A minibinder against cnidarian peroxiredoxin-6

The starting design was a helical minibinder of 71 residues, modelled with its first helix lying along the surface of peroxiredoxin-6, a peroxide-reducing enzyme, here from Cnidaria. All structures and binding changes described here were computed, and none was observed in an experiment.

Target sequence: MVNLGDIFPDFNVDTSKGEIHFHTYIKDSWAILFSHPADYTPVCTTELGRVANLVPDFQKRGVKLIALSCDGVESHKGWIKDIKDFSNFQEEFPYPIIADEGRELAVKLGMIDPDEKDAQGLPLTARAVFIIGPDKKLKLSLLYPATTGRNFDEILRVIDSLQLTATKKVATPADWW

Starting binder sequence: SAKEAKKAEIRARRKGLRKFLKRLKKLRAEFPGVEEGYKGISRKEYDKARKEYDRQWAELQIQWEEDVANN

Computed backbone of the complex, before any changes:
Amino acid sequence: MVNLGDIFPDFNVDTSKGEIHFHTYIKDSWAILFSHPADYTPVCTTELGRVANLVPDFQKRGVKLIALSCDGVESHKGWIKDIKDFSNFQEEFPYPIIADEGRELAVKLGMIDPDEKDAQGLPLTARAVFIIGPDKKLKLSLLYPATTGRNFDEILRVIDSLQLTATKKVATPADWW
Amino acid sequence: SAKEAKKAEIRARRKGLRKFLKRLKKLRAEFPGVEEGYKGISRKEYDKARKEYDRQWAELQIQWEEDVANN
Repeated sequence: MVNLGDIFPDFNVDTSKGEIHFHTYIKDSWAILFSHPADYTPVCTTELGRVANLVPDFQKRGVKLIALSCDGVESHKGWIKDIKDFSNFQEEFPYPIIADEGRELAVKLGMIDPDEKDAQGLPLTARAVFIIGPDKKLKLSLLYPATTGRNFDEILRVIDSLQLTATKKVATPADWW
Repeated sequence: SAKEAKKAEIRARRKGLRKFLKRLKKLRAEFPGVEEGYKGISRKEYDKARKEYDRQWAELQIQWEEDVANN
């Protein structure tokens, strides 16, 4: 389990874009690791498509993205075609998707949804979001059940608050935009 | 085997997903801006459109579950 202010774990993983060493991947950047329960499902497809279309907004804020599920790399690569078609995203898919088939990261990071299993009875991930700062520390986390799709405009709002308060020694009030 | 069951599950999801996404694109075209919190109409008009959109979204999910179960 990772608490706010902890150094976020480093790891080597296979992704839709090849092998990634996590701390090297994020280098000196802000980063978001977000999980979804399963490839080729409706809500997950709408979410990853939305994120793909928001990449310019995350790039403007200096944020690197990486997704995760317990599906394999070939599943991710095949599913990306459907995500792109649905979201009218015509370029190369812009962020990697981690294949956590062994559930090692899902368990370590507390992303297991106890109500979700695959056809073999193996556990699946919730809809988690981890926001990691340039110092490799966990700045914010969200943990949603599989039945609640995420609002990624809210994630952009939260990034704006974290970045402002990191540089200005201030806090943002309720309902801040 | 476990591998064969996993492959069959993925095939069923792929087939159902394609149908679902076509239906969702059609639904979104009938209710432009609902998922984006559309502005430029009255709150009453938005609430009415949202209620009908949500009803049809729920029907699409039921259809997806049936399509996956029947493949």

Near the beginning of helix 1, binder Lys6 formed salt bridges with target Asp71 and Asp118, and Glu9 met target Ala119. Binder Ile10, Arg13, Arg14 and Leu17 gathered around Tyr40 in a target loop. Further along, binder Phe20 rested on target Pro42, while Leu21, Leu24, Lys25 and Arg28 surrounded Phe86 on a target helix. From helix 3, binder Trp64 covered target Thr41 and Pro42.

Each design was made from, and compared with, the best one so far, called the reference. All substitutions were in the binder.

1. R13L+R14L replaced two helix 1 arginines that lay against target Tyr40. Arg13 also hydrogen-bonded to the backbone of target Asp39, and Arg14 to Tyr40 itself. Binding was modelled for this design, and the result was a large loss relative to the reference. No reliable pose emerged. Leucine side chains cannot form hydrogen bonds, which may have left the loop poorly held, although the two effects could not be separated.

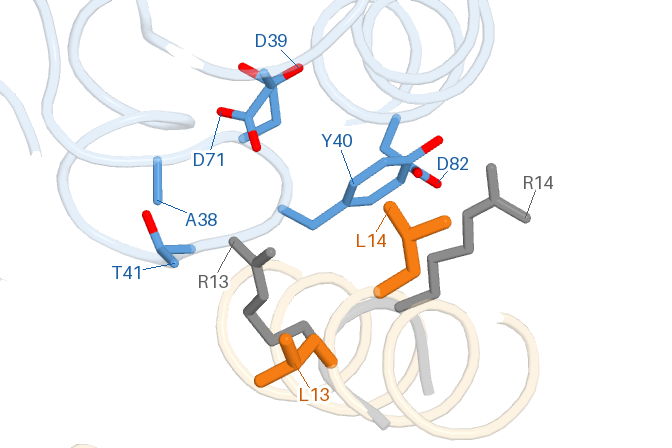
R13L+R14L laid onto the earlier design's pose near target Asp39 and Tyr40, with old side chains gray, new ones orange and target residues blue. Throughout, dashed lines are the polar contacts of just the one model drawn; some don't hold up in repeat predictions, and the text doesn't count them.

2. A5G+K25F changed Ala5, which grazed target Gln120, and Lys25, which touched target Phe86 and held Asp85 through a salt bridge and a backbone hydrogen bond. Predicted affinity fell relative to the reference. Gly5 still grazed Gln120, but Phe25 found no lasting partner, and binder Lys6 lost its salt bridge to target Asp118. Removing the charge opposite Asp85 was a plausible cause, as was glycine's tendency to loosen a helix.

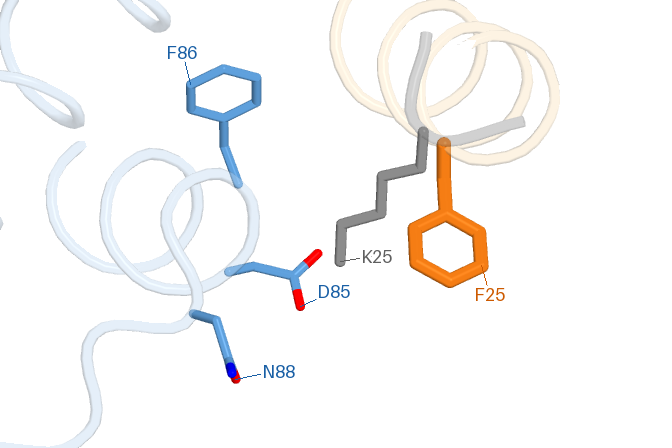
K25F beside target Asp85, Phe86 and Asn88.

3. F20V+W57I shrank two aromatic residues: Phe20 on target Pro42, and Trp57 in helix 3, which brushed target Val43 and Thr46. With these substitutions in the binder, predicted affinity dropped sharply. Val20 still reached Pro42, but Ile57 had no stable contact and the binder shifted on the target. Losing so much bulk at once may have undermined the way the helices sat.

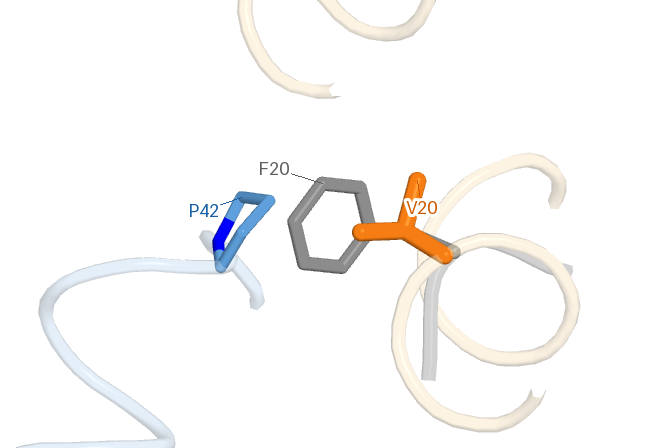
F20V next to target Pro42.

4. R13Y+K25M altered both Arg13, on target Asp39 and Tyr40, and Lys25, on target Asp85 and Phe86. The computed result was a large loss in binding against the reference. The complex could not be placed with confidence, so the new contacts were unknown. Two positive charges had been removed from an acidic surface, which offered a possible explanation without singling out either.

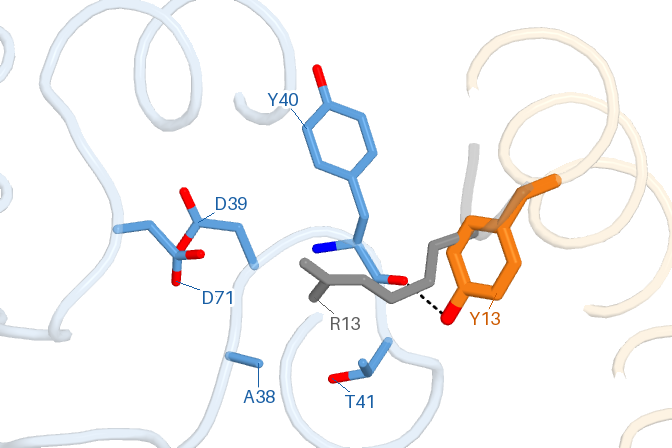
R13Y near target Asp39, Tyr40 and Asp71.

5. F20V+L21M changed Phe20, on target Pro42, and its neighbor Leu21, on target Thr45 and Phe86. Predicted affinity rose, and this design became the reference. Val20 made no persistent contact, while Met21 lay against target Asp82 and Phe86. Binder Leu24 now reached target Pro42 and Thr46, and Arg18 reached Asp82, although Arg14 lost its hydrogen bond to Tyr40 and Leu17 left Thr41. Helix 1 seemed to have settled differently. Since Val20 was tolerated here, the loss in design 3 probably involved W57I, alone or in combination.

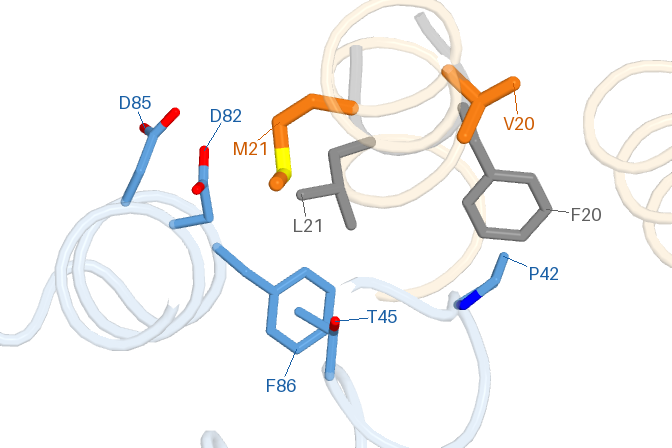
L21M and F20V with target Pro42, Thr45, Asp82 and Phe86.

6. W64Y exchanged the helix 3 tryptophan covering target Thr41 and Pro42. With tyrosine in its place, predicted affinity increased, and the substitution was carried forward. Tyr64 kept both contacts and added a hydrogen bond to the backbone of target Tyr40. It probably suited the site because it offered a flat ring to the proline and a hydroxyl to the loop.

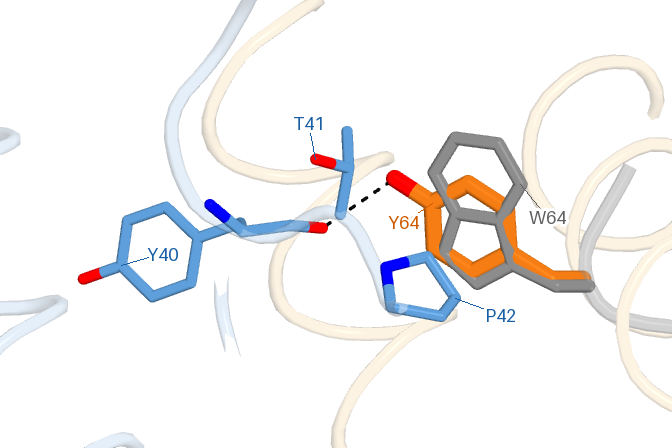
W64Y beside target Tyr40, Thr41 and Pro42.

7. R14M replaced Arg14, whose remaining contact was with target Tyr40. Modelled binding showed a large loss relative to the reference, and no trustworthy pose was found. This single substitution showed that Arg14 mattered even without its earlier hydrogen bond. Methionine is also long and flexible, so the missing feature was probably the charged, polar tip.

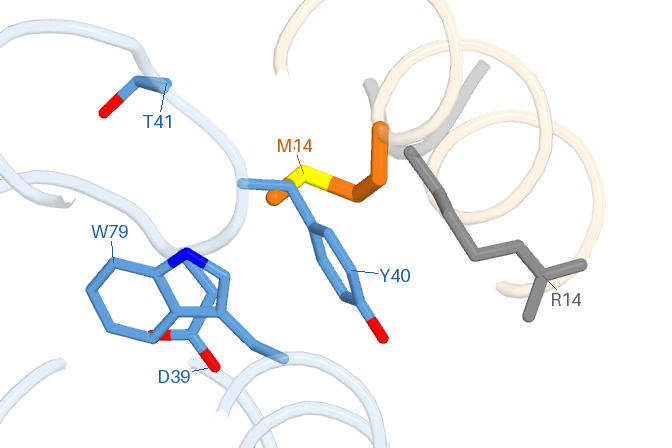
R14M laid onto the earlier design's pose near target Asp39, Tyr40 and Trp79.

8. M21L+Y46E+Q61E restored leucine where Met21 touched target Asp82 and Phe86, and changed two helix 3 residues that had no regular target contact. Predicted affinity rose, making this the new reference. Leu21 lay against target Asp82, Asp85 and Phe86, Glu61 only skimmed Val43, and Glu46 stayed clear of the target. Binder Trp57 gained contact with target Thr46 and Glu9 with Asp118. Binder Arg13 slipped off Tyr40, and Arg28 no longer sat near the like-charged target Arg50. A closer fit and less repulsion may both have helped, but no single substitution could be credited.

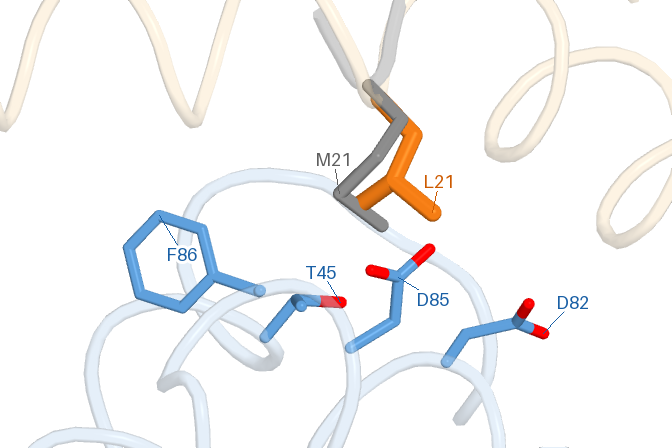
M21L among target Thr45, Asp82, Asp85 and Phe86.

9. R18H replaced the helix 1 arginine that lay against target Asp82 and formed a salt bridge with it. With histidine there, predicted affinity held about level, and the reference was kept. His18 hydrogen-bonded to Asp82, which apparently made up for the salt bridge.

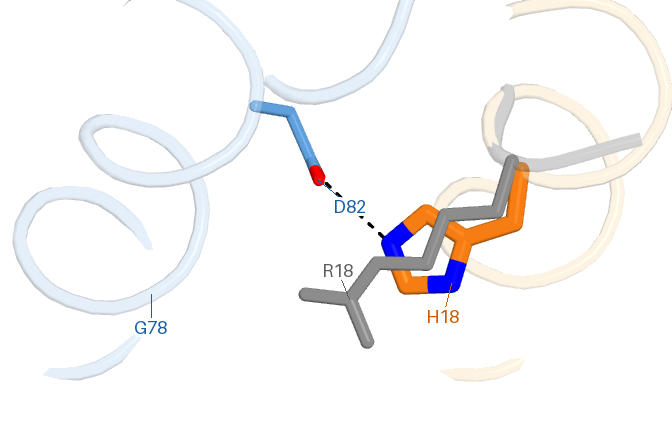
R18H near target Gly78 and Asp82.

10. R18K+Y64R changed Arg18, the partner of target Asp82, and Tyr64, which bonded to the target Tyr40 backbone and covered Thr41 and Pro42. The modelled result was a large loss in binding. Lys18 hardly reached Asp82, while Arg64 kept the hydrogen bond and Pro42 but lost Thr41. Binder Arg13 and Leu17 gained contacts around Tyr40 and Pro42, but Lys6, Ile10 and Leu21 each lost one. Keeping a positive charge at 18 and a hydrogen bond at 64 was not enough, suggesting that side-chain shape mattered at one or both.

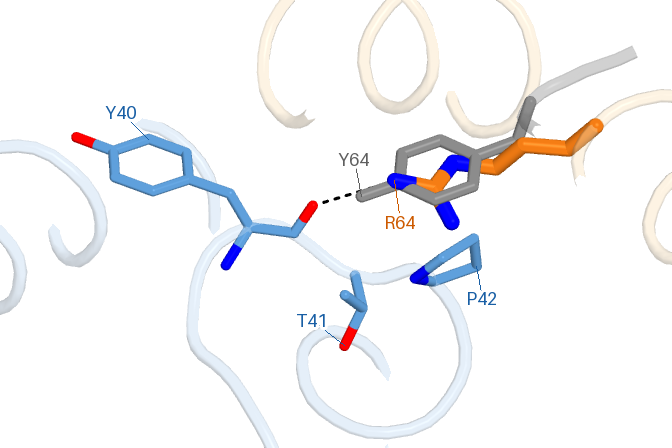
Y64R beside target Tyr40, Thr41 and Pro42.

11. E9A+K25Y replaced Glu9, which hydrogen-bonded to the target Ala119 backbone and lay against the like-charged Asp118, and Lys25, on target Asp85 and Phe86. Predicted affinity declined relative to the reference. Ala9 scarcely touched Ala119, Tyr25 kept only Phe86, and binder Lys6 lost both salt bridges. Any relief from repulsion at Asp118 seemed to be outweighed by the loss of polar links at both ends of the helix.

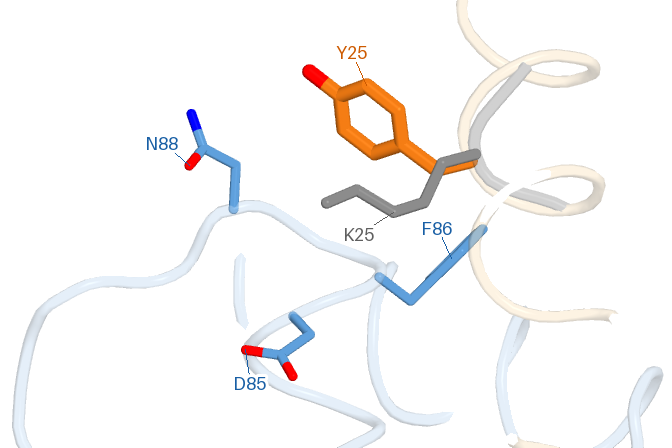
K25Y with target Asp85, Phe86 and Asn88.

12. R18K+L24Y changed Arg18, on target Asp82, and Leu24, which sat against target Thr46 and Phe86. With this pair in the binder, predicted affinity fell steeply. Lys18 had no sustained contact, Tyr24 traded Thr46 for Pro42, and binder Glu35 in helix 2 lost its salt bridge to target Arg50. The larger ring may have crowded the interface. Lysine had also engaged Asp82 poorly in design 10, however, so either substitution could have been responsible.

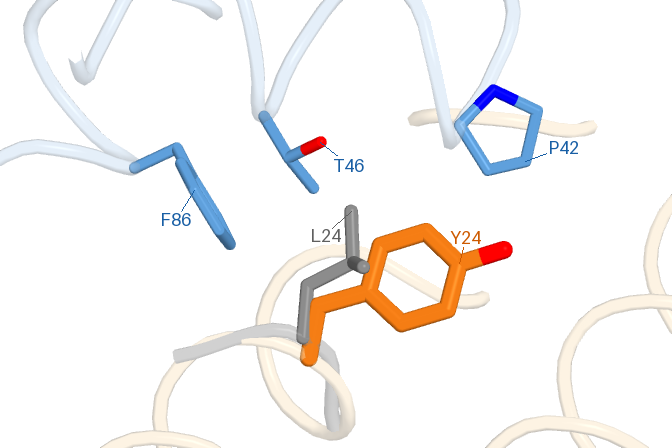
L24Y among target Pro42, Thr46 and Phe86.

13. A5G+L17S+L21V shortened three helix 1 residues: Ala5 on target Gln120, Leu17 on Tyr40 and Asp82, and Leu21 on Asp82, Asp85 and Phe86. The computed result was a loss in binding relative to the reference. Gly5 only brushed Gln120, Ser17 kept Tyr40 and hydrogen-bonded to Asp82, and Val21 no longer reached Phe86. Binder Ile10 also left Tyr40. The new bond probably could not repay the lost hydrophobic contact, and all three replacements favor helices less than the originals.

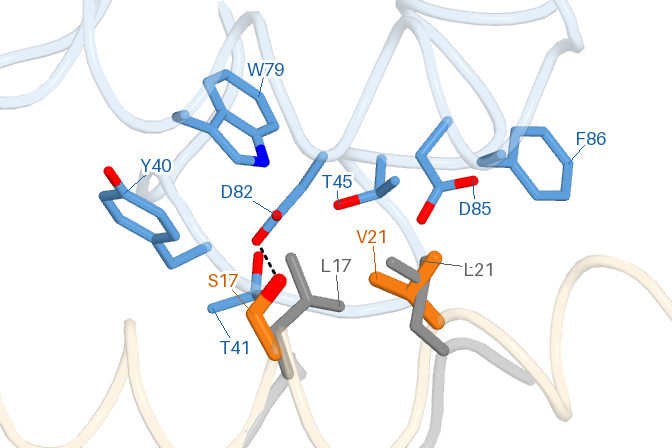
L17S and L21V with target Tyr40, Asp82, Asp85 and Phe86.

14. R14N put a short, neutral, polar residue in place of Arg14, on target Tyr40. Predicted affinity went down. Asn14 still touched Tyr40, but binder Arg18 no longer nestled against target Asp82. The loss was milder than with methionine, suggesting that polarity helped here, while arginine's length or charge added something more.

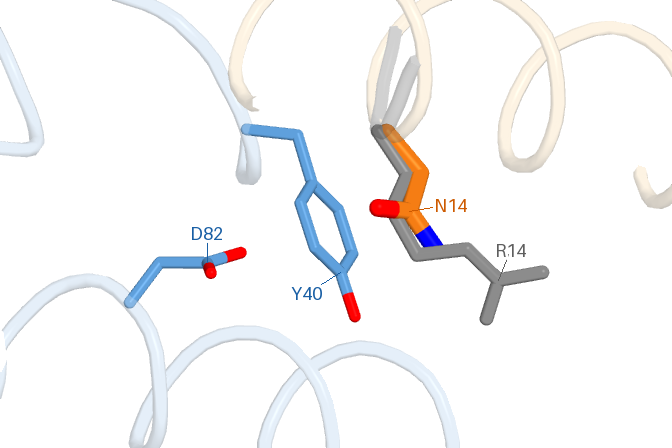
R14N near target Tyr40 and Asp82.

15. W57F reduced the helix 3 ring that by now covered target Pro42, Val43 and Thr46. With phenylalanine there, predicted affinity was about unchanged, and the reference stayed. Phe57 kept the same partners, and binder Arg28 gained a hydrogen bond to the target Ser87 backbone. A smaller aromatic ring seemed sufficient for this patch, which isoleucine had not reached in design 3.

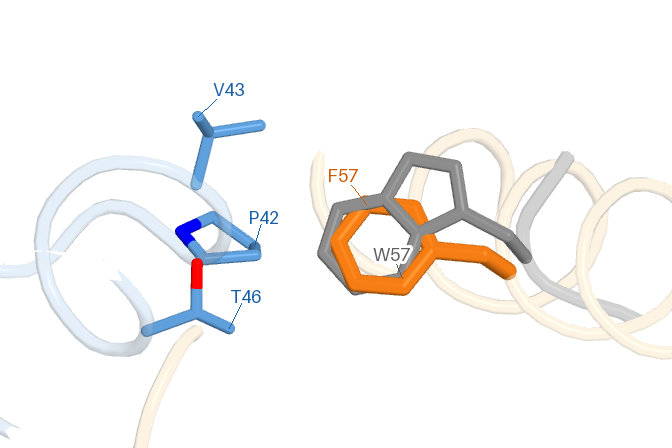
W57F beside target Pro42, Val43 and Thr46.

16. E9D+L17F+R28W changed Glu9, on target Asp118 and Ala119, Leu17, on Tyr40 and Asp82, and Arg28, on Phe86. Modelled binding showed a loss against the reference. Phe17 spread onto target Thr41, Pro42 and Thr45, and Trp28 added Thr46. Asp9 touched Ala119 without the hydrogen bond, however, and binder Lys6 lost both salt bridges while Ile10 left Tyr40. As in design 11, shortening Glu9 coincided with a looser start to helix 1, though the bulky rings could also have displaced it.

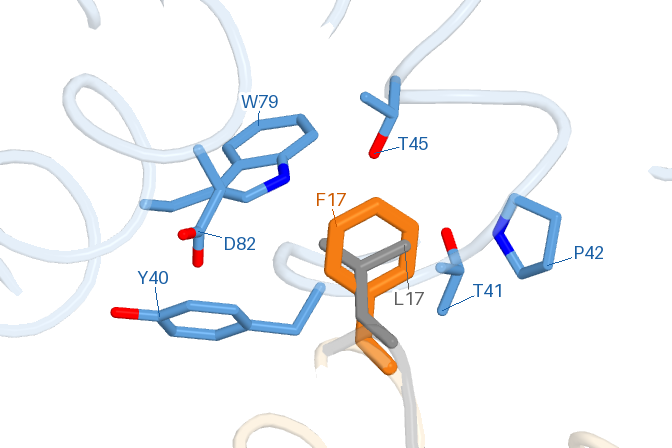
L17F among target Tyr40, Thr41, Pro42, Thr45 and Asp82.

17. R28K exchanged the helix 1 arginine resting on target Phe86. Predicted affinity stayed about level, so the substitution was not adopted. Lys28 kept the Phe86 contact, which probably relied on the long hydrocarbon stem that both residues share.

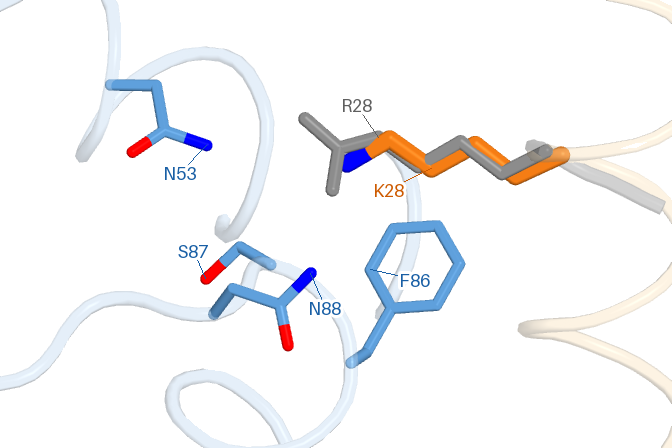
R28K near target Asn53, Phe86, Ser87 and Asn88.

The best overall was design 8, which differed from the start by F20V+Y46E+Q61E+W64Y. It was predicted to bind far better than the starting design, and its interface was modelled with confidence.

Final binder sequence: SAKEAKKAEIRARRKGLRKVLKRLKKLRAEFPGVEEGYKGISRKEEDKARKEYDRQWAELEIQYEEDVANN

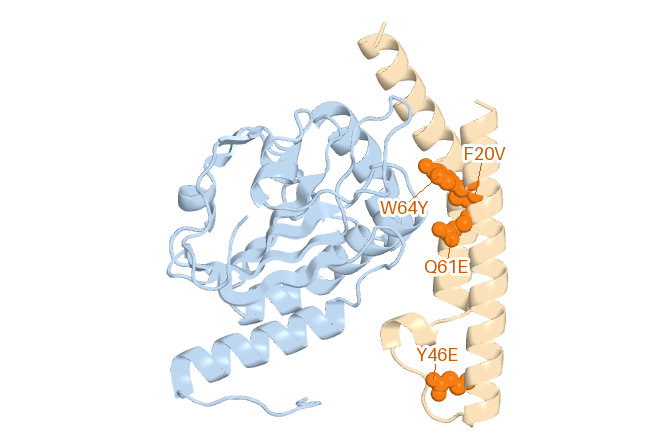
The whole final complex, with the target pale blue, the binder pale orange and side chains that differ from the start as orange spheres.

The predictions favored a helix with a hydrophobic middle and polar links to the target's acidic residues. Binder Ile10 and Leu17 covered target Tyr40, and Leu21 and Leu24 covered Phe86. Around them, Lys6 paired with target Asp71 and Asp118, Arg13 with Asp71 and the Asp39 backbone, and Lys25 with Asp85, while Glu9 reached the Ala119 backbone. Position 14 did best with arginine, position 18 accepted arginine or histidine opposite Asp82, and position 28 took arginine or lysine. Position 20 needed no large ring. Helix 2 supplied Glu35 for target Arg50, and helix 3 did best with aromatic residues over Pro42: tryptophan or phenylalanine at 57, and tyrosine at 64 for its added backbone hydrogen bond.

The predictions most directly disfavored replacing Arg14 with methionine or asparagine. On evidence from combined substitutions only, they also argued against uncharged residues at 13 and 25, lysine at 18, arginine at 64, glycine at 5, tyrosine at 24, isoleucine at 57, and shorter side chains at 9, 17 and 21. Extra bulk was not favored when the polar links along helix 1 were lost with it.